A binder at this site on insect eIF1, a translation initiation factor, faces a chemically mixed surface. Acidic side chains lie near basic ones, with a few hydrophobic residues among them, across helices, loops and a strand. The problem is to satisfy those charges while fitting closely enough to keep water off the nonpolar parts.

The target sequence: MSIQNLNTFDPFADAIKGADDDVQDGLVHIRIQQRNGRKTLTTVQGLSAEYDLKKIVRACKKEFACNGTVIEHPEYGEVLQLQGDQRENICQWLTKSGLAKPDQLKVHGF

The starting nanobody: QVQLQESGGGLVQAGGSLRLSCAASGSTDLISYTGWYRQAPGKQRELLASIQRNGSTDYADSVKDRFTISRDNAKNTVYLQINSLKPEDTAVYYCNSVGLGRSSDDDNYWGQGTQVTVSS

Predicted complex (target, then binder):
């Protein structure tokens, strides 16, 4: 359970403020983050508030065989965080589970 | 929260067919998975078929030629058509759904089961 050192890292630090003028409020943003000496993390931001991200983390941990947690961001609210590069896995899982359509997914860092 | 109600079981002769129904009520638009299971006396509960929210289906090898899972979204009901029944298919059949909503701490829902008895 060593992925919980999230207070020293902003998972949105590589977002280009004002340069990525995405006015589409319904998008689900999938990001990868790496820090020197730290394992890769995948974050998922923008899932509908009607879903319980704790349940989603539990399902993803079983499906992807990875660690994960929910973090609270002051601007974005609840954000799903998964250990490793889970970008492809989470896109497929969100689609098959009906939590997002493919055109609602924005994958950063490719 | 989700409530599941199974129906359609009963007594049937070998070679016969039944259609089992799993009617869901409550927060059903947040269901991501529905599966049909069975448990015979003295045996472990086994997964027979499942359907994902996007329509993807999966079947146990033991039943894939005889059982068909389907869904009617307008009725919030998942069906299991069970054909060419054998005495070995005698069991209580259960449906199971996974829900991802905030209205309950539970994410895993089971119906009460429906008995299928296949006579020789």
């Amino acid at each position: 359970m060593s992925i919980q050192n999230l207070n020293t890292f902003d998972p949105f630090a590589d977002a280009i403020k004002g340069a990525d003028d995405d006015v589409q409020d319904g998008l689900v943003h999938i990001r990868i983050q790496q820090r020197n000496g730290r394992k890769t993390l995948t974050t998922v931001q923008g899932l509908s508030a009607e879903y319980d991200l704790k349940k989603i983390v539990r399902a993803c941990k079983k499906e992807f065989a990875c660690n994960g947690t929910v973090i609270e961001h002051p601007e974005y609210g609840e954000v799903l965080q998964l250990q490793g590069d889970q970008r492809e896995n989470i896109c497929q899982w969100l689609t098959k589970s009906g939590l997002a359509k493919p055109d609602q997914l924005k994958v950063h860092g490719f | 929260q989700v409530q599941l109600q199974e129906s359609g079981g009963g007594l049937v002769q070998a070679g016969g067919s039944l259609r089992l129904s799993c009617a869901a009520s409550g927060s059903t638009d947040l269901i991501s998975y529905t599966g049909w299971y069975r448990q015979a006396p003295g045996k472990q509960r086994e997964l027979l078929a499942s359907i994902q929210r996007n329509g993807s289906t999966d079947y146990a090898d033991s039943v894939k030629d005889r059982f068909t899972i389907s869904r009617d979204n307008a009725k919030n009901t998942v069906y299991l058509q069970i054909n060419s029944l054998k005495p070995e298919d005698t069991a209580v059949y259960y449906c199971n759904s996974v829900g991802l909503g905030r209205s309950s701490d539970d994410d895993n829902y089971w119906g009460q089961g429906t008995q299928v008895t296949v006579s020789s």

Residues are numbered sequentially along each chain, not by an antibody scheme. All structures and effects described here were computed, and none was measured experimentally. Each design was compared with its parent, the best design up to that point.

## Design 1: V98Y and L100V

In the binder's CDR3, V98 made no steady contact, while L100 lay against target K55, I56 and L99 and shared a backbone hydrogen bond with D52. Where V98Y and L100V were made together, predicted affinity was preserved, and the parent stayed.

Y98 hydrogen-bonded to the target's K55 backbone and touched A59, V100 kept the leucine's contacts, and binder N54 gained a bond to the target's T95 backbone. Why these additions brought no gain was unclear.

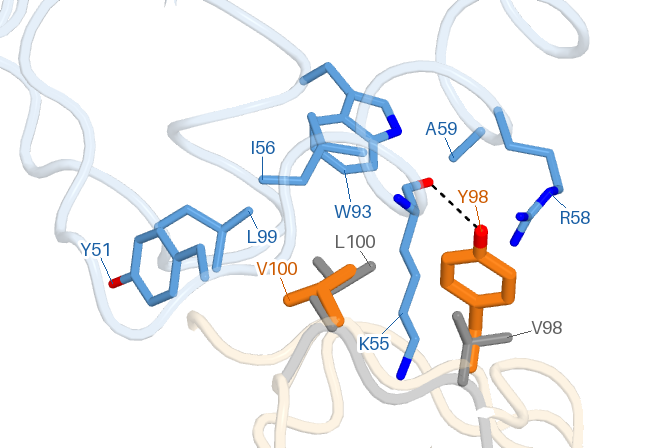
V98Y and L100V near target K55, I56, A59 and L99, with old side chains gray, new ones orange and target residues blue. Dashes in these pictures mark polar contacts in a single prediction; the description keeps to bonds found in a majority of the models.

## Design 2: D106P

D106, in CDR3, had used its backbone to hydrogen-bond to target K55. Once D106P was introduced, the nanobody became a far weaker binder in the model, with no reliable placement on the target. Proline restricts the backbone and lacks an amide hydrogen, so it may have disrupted the loop around that lysine.

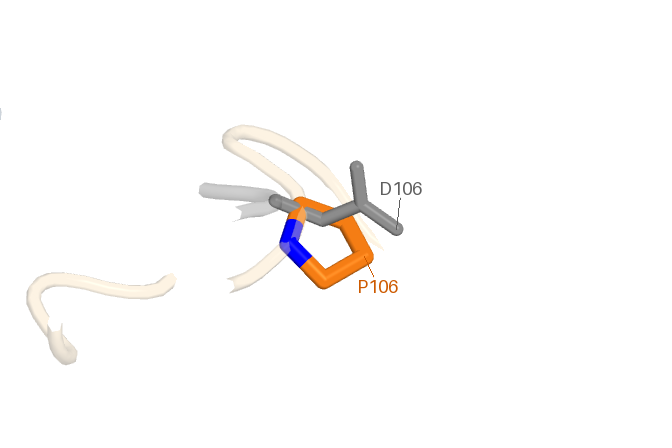
D106P laid onto the parent's pose, with no target residue close enough to draw.

## Design 3: G101I

The backbone of binder G101 also bonded to target K55. Adding G101I was predicted to make binding much weaker, and the complex could not be modelled with confidence. The loop probably needed glycine's small size or its freedom to turn sharply.

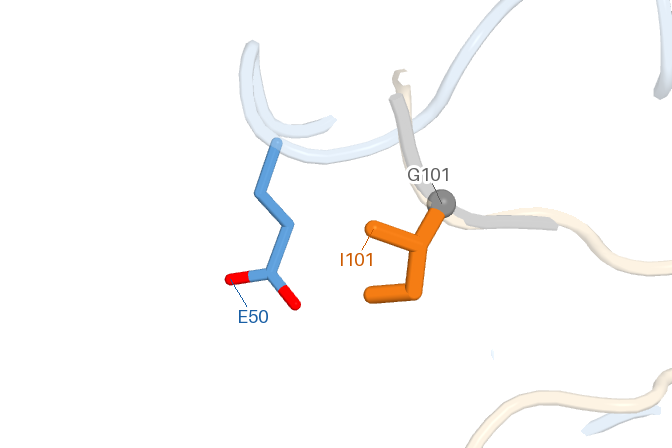
G101I beside target E50.

## Design 4: R53G and L100V

R53, in CDR2, had rested on target S97 and G98, and L100 on K55, I56 and L99. With R53G and L100V, the computed comparison came out better, and this became the parent.

G53 made a backbone-to-backbone hydrogen bond with target K96. V100 touched target Y51, I56 and L99 and kept its D52 bond, while binder N54 again reached the T95 backbone. Removing the arginine may have let CDR2 settle closer, though this design alone could not apportion the credit.

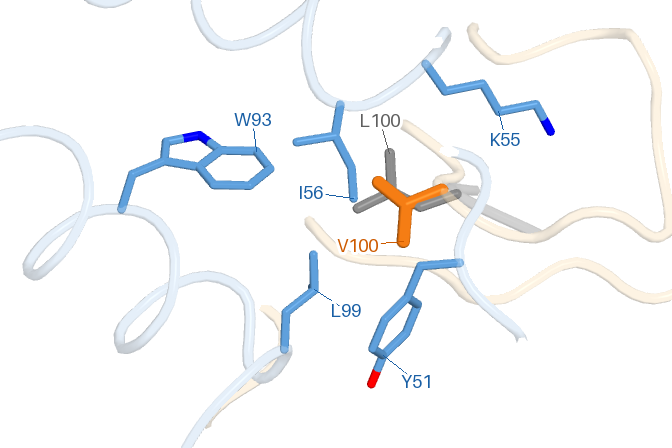
L100V among target Y51, K55, I56, W93 and L99.

## Design 5: G53A and R102H

Binder G53 held its new bond to target K96. R102, in CDR3, lay along target E50, Y51 and D52, bonded to the backbone from A49 to Y51, and formed a salt bridge with E78. Predicted binding after G53A and R102H was sharply reduced, and no dependable pose emerged. Histidine lacks arginine's reach and reliable charge, but the added methyl at 53 may also have mattered.

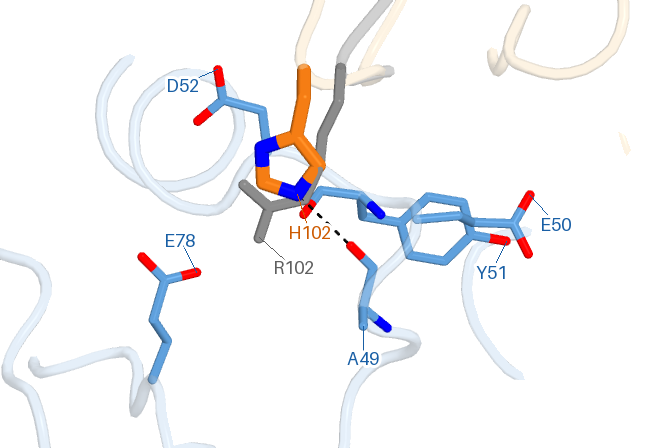
R102H near target A49, E50, Y51, D52 and E78.

## Design 6: V98Y

Binder V98 still had no steady partner. For the V98Y variant, binding was expected to be stronger than the parent's, and the mutation was carried forward.

Tyrosine again reached the target's K55 backbone and A59, which plausibly outweighed a few lost contacts, including binder D29's salt bridge with target K55. This design differed from design 1 only by R53G, so its better standing also supported the glycine.

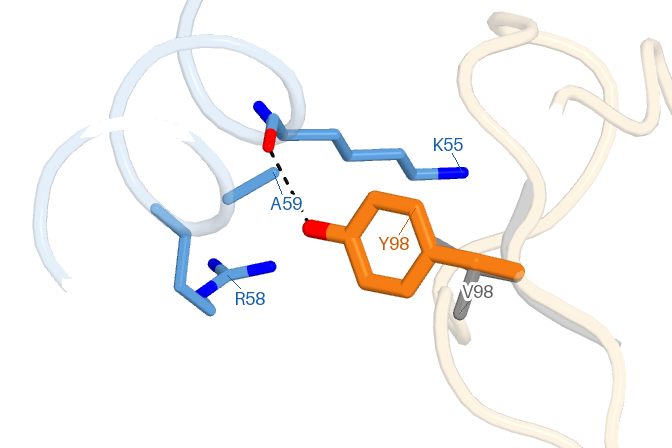
V98Y beside target K55, R58 and A59.

## Design 7: Y98V and R102Y

Binder Y98 had touched target K55 and A59, and R102 had linked the A49–D52 loop with E78. Where Y98V and R102Y were made, predicted affinity fell steeply and the pose became uncertain. Since this was simply design 4 plus R102Y, the evidence pointed to the arginine, whose charge and hydrogen bonds tyrosine presumably could not reproduce.

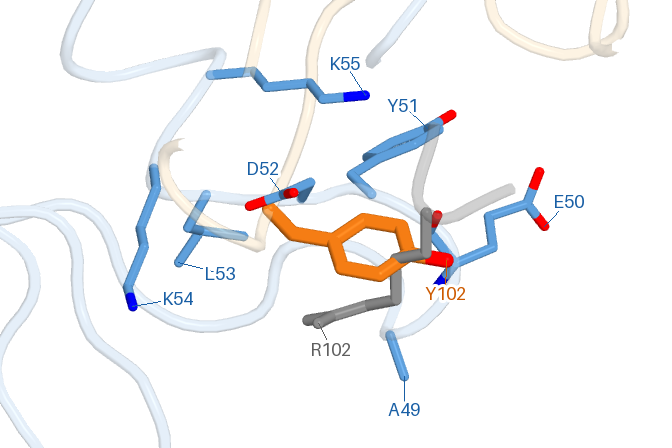
R102Y laid onto the parent's pose, along target A49 to K55.

## Design 8: G53I and Y98E

Binder G53 had bonded to target K96, and Y98 to the K55 backbone. Once G53I and Y98E were introduced, the model gave a far weaker binder with no credible pose. Isoleucine may have crowded CDR2, or glutamate may have suited the surface at A59 poorly; the two effects were inseparable.

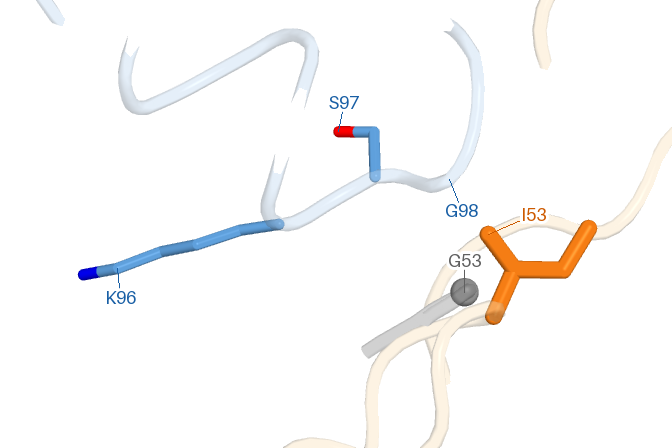
G53I laid onto the parent's pose, near target K96, S97 and G98.

## Design 9: Y98D and D107L

Y98 had lain on target A59, while D107, also in CDR3, touched K55 and formed a salt bridge with R58. Adding Y98D and D107L was expected to weaken binding greatly, and the binder's position was unresolved. Losing the ring, the charge pair or both could have been responsible.

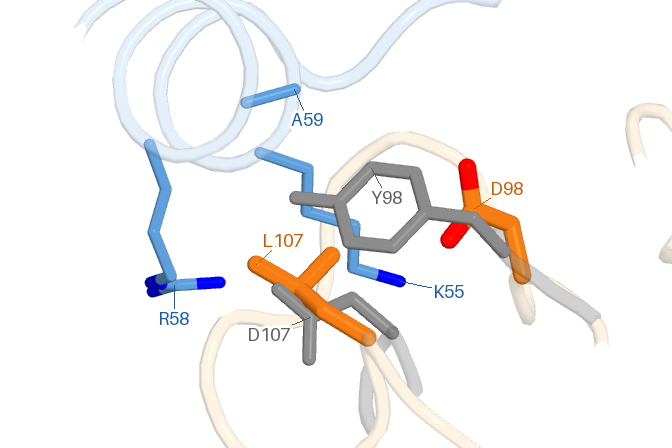
Y98D and D107L laid onto the parent's pose, near target K55, R58 and A59.

## Design 10: D107W

Binder D107 had set its carboxylate beside target K55 and R58. Against the parent, D107W was computed to be far worse.

Tryptophan still touched both residues, but the salt bridge was gone, as was binder Y98's bond to the K55 backbone. This basic patch apparently needed a complementary charge more than it needed bulk.

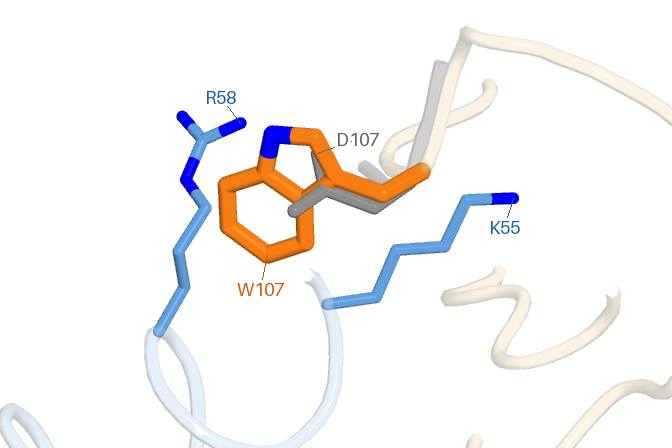
D107W against target K55 and R58.

## Design 11: D29G and L30N

In CDR1, D29 only grazed target K55, while L30 rested on E50 and Y51. Predicted binding after D29G and L30N was greatly reduced, without a trustworthy pose. A polar asparagine may have covered the target's tyrosine poorly, although glycine could also have loosened the loop.

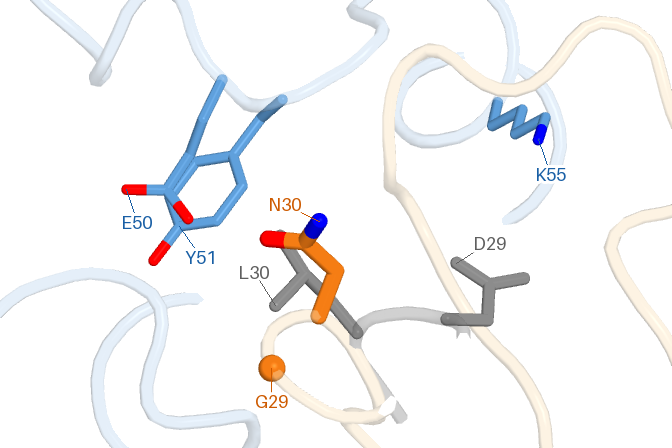
D29G and L30N near target E50, Y51 and K55.

## Design 12: L30I and S32T

Binder L30 had touched target E50 and Y51, and nearby S32 had touched S97. For the variant with L30I and S32T, binding was expected to be stronger than the parent's, and both were kept.

I30 retained the leucine's partners, and T32 reached target L99 as well as S97. Binder V100 regained contact with K55 and R102 its backbone bond to E50, while D107 lost its packing on R58 but kept the salt bridge. Threonine's extra methyl may have filled a gap, but neither mutation was tested alone.

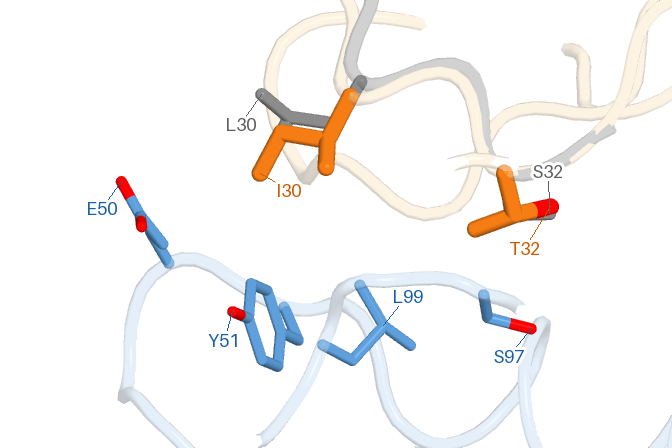
L30I and S32T against target E50, Y51, S97 and L99.

## Design 13: Y98L

Binder Y98 had spanned target A59 and the K55 backbone. Where Y98L was made, predicted affinity dropped. Leucine found no steady contact, probably because it is shorter and has no polar tip.

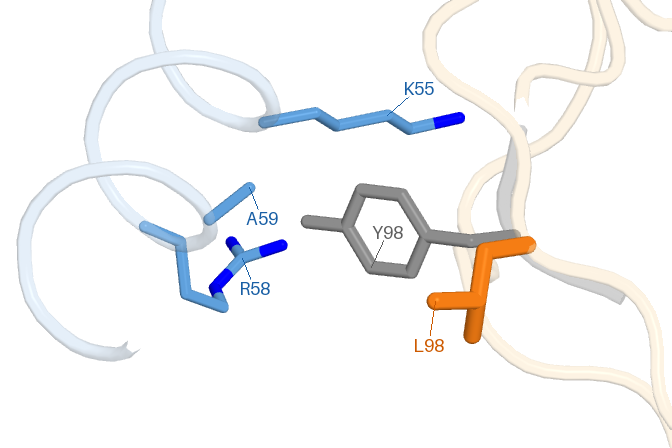
Y98L near target K55, R58 and A59.

## Design 14: I30V and D106Y

Binder I30 had covered target E50 and Y51, and the D106 backbone had bonded to K55. Once I30V and D106Y were introduced, the predicted binder was far weaker and could not be placed reliably. Lost packing at 30 or a distorted CDR3 were both possible causes.

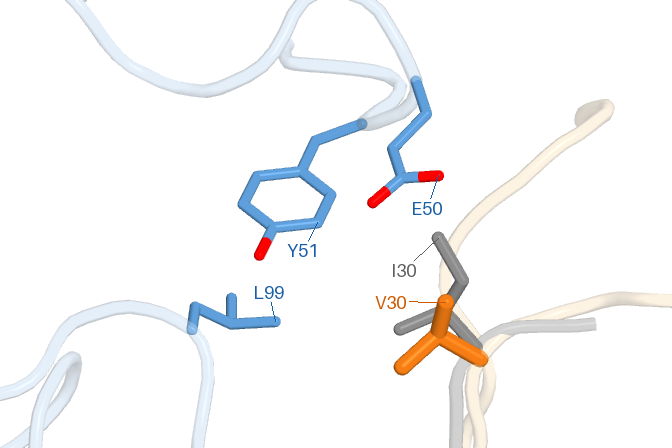
I30V laid onto the parent's pose, near target E50, Y51 and L99.

## Design 15: N54W and R102M

Binder N54 had bonded to the target's T95 and K96 backbone, and R102 had engaged the A49–D52 loop and E78. Adding N54W and R102M was predicted to make binding much weaker, leaving the pose undetermined. Methionine cannot form a salt bridge and tryptophan may not have fitted at the helix end, so either could have sufficed.

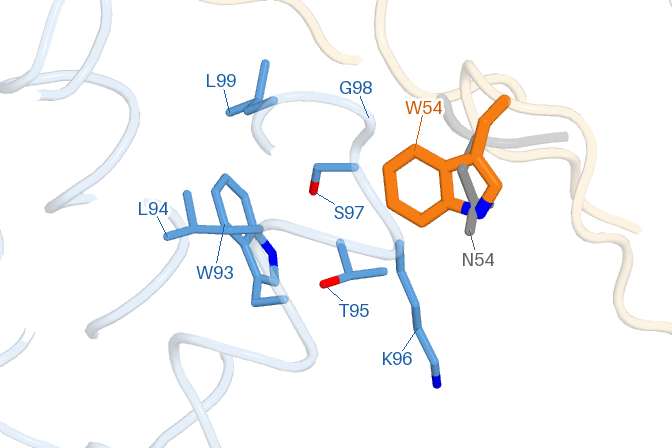
N54W laid onto the parent's pose, near target W93 to L99.

## Design 16: Y98R and S104N

Binder Y98 had contacted target K55 and A59, and S104, in CDR3, had bonded to K55 through its backbone. With Y98R and S104N, computed binding was about equivalent, and the parent was retained.

N104 kept the backbone bond, which needs no particular side chain. R98 made no steady contact, and the contacts did not explain why this pair was tolerated when Y98L was not.

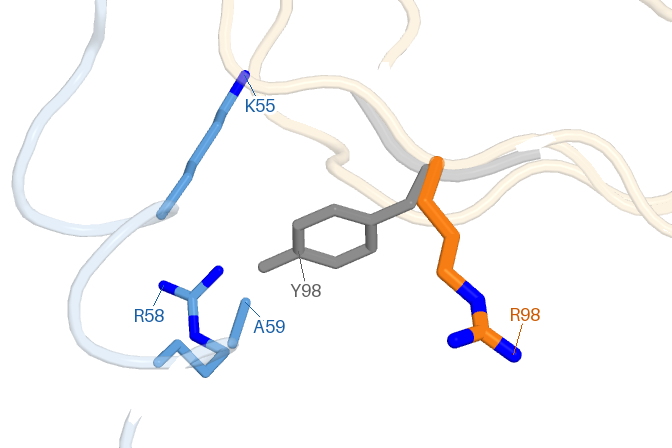
Y98R near target K55, R58 and A59.

## What this target wants

The best overall was design 12, carrying L30I, S32T, R53G, V98Y and L100V. It had a confidently modelled interface and was predicted to bind far better than the starting nanobody.

Its sequence: QVQLQESGGGLVQAGGSLRLSCAASGSTDIITYTGWYRQAPGKQRELLASIQGNGSTDYADSVKDRFTISRDNAKNTVYLQINSLKPEDTAVYYCNSYGVGRSSDDDNYWGQGTQVTVSS

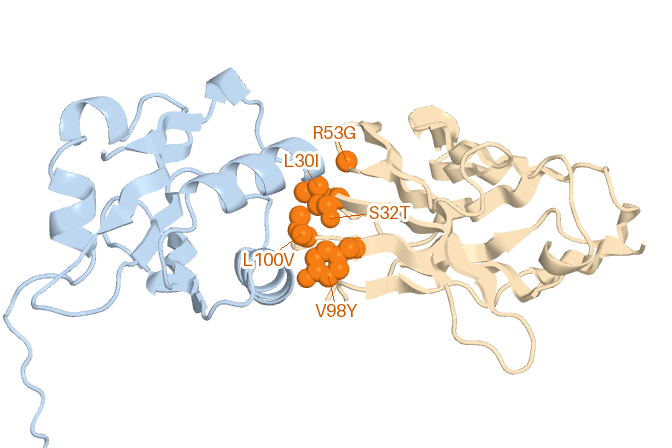
The final complex, with the target pale blue, the binder pale orange and side chains that differ from the start as orange spheres.

The predictions favored a CDR3 with arginine at 102 for the target's acidic loop and E78, aspartate at 107 for R58, and backbone bonds to K55 from 101, 104 and 106. Valine or leucine served at 100, against target I56 and L99. Tyrosine was the best-supported choice at 98, though not indispensable.

In CDR2 they favored glycine at 53, with N54 bonding to the target's T95 and K96 backbone. In CDR1 they favored isoleucine at 30 with threonine at 32, modest side chains against target Y51 and L99.

They argued against replacing the charges at binder 102 or 107, adding bulk at 101, and putting proline at 106. Other substitutions at 29, 30, 53, 54 and 106 fared badly only in pairs, so those warnings were less certain.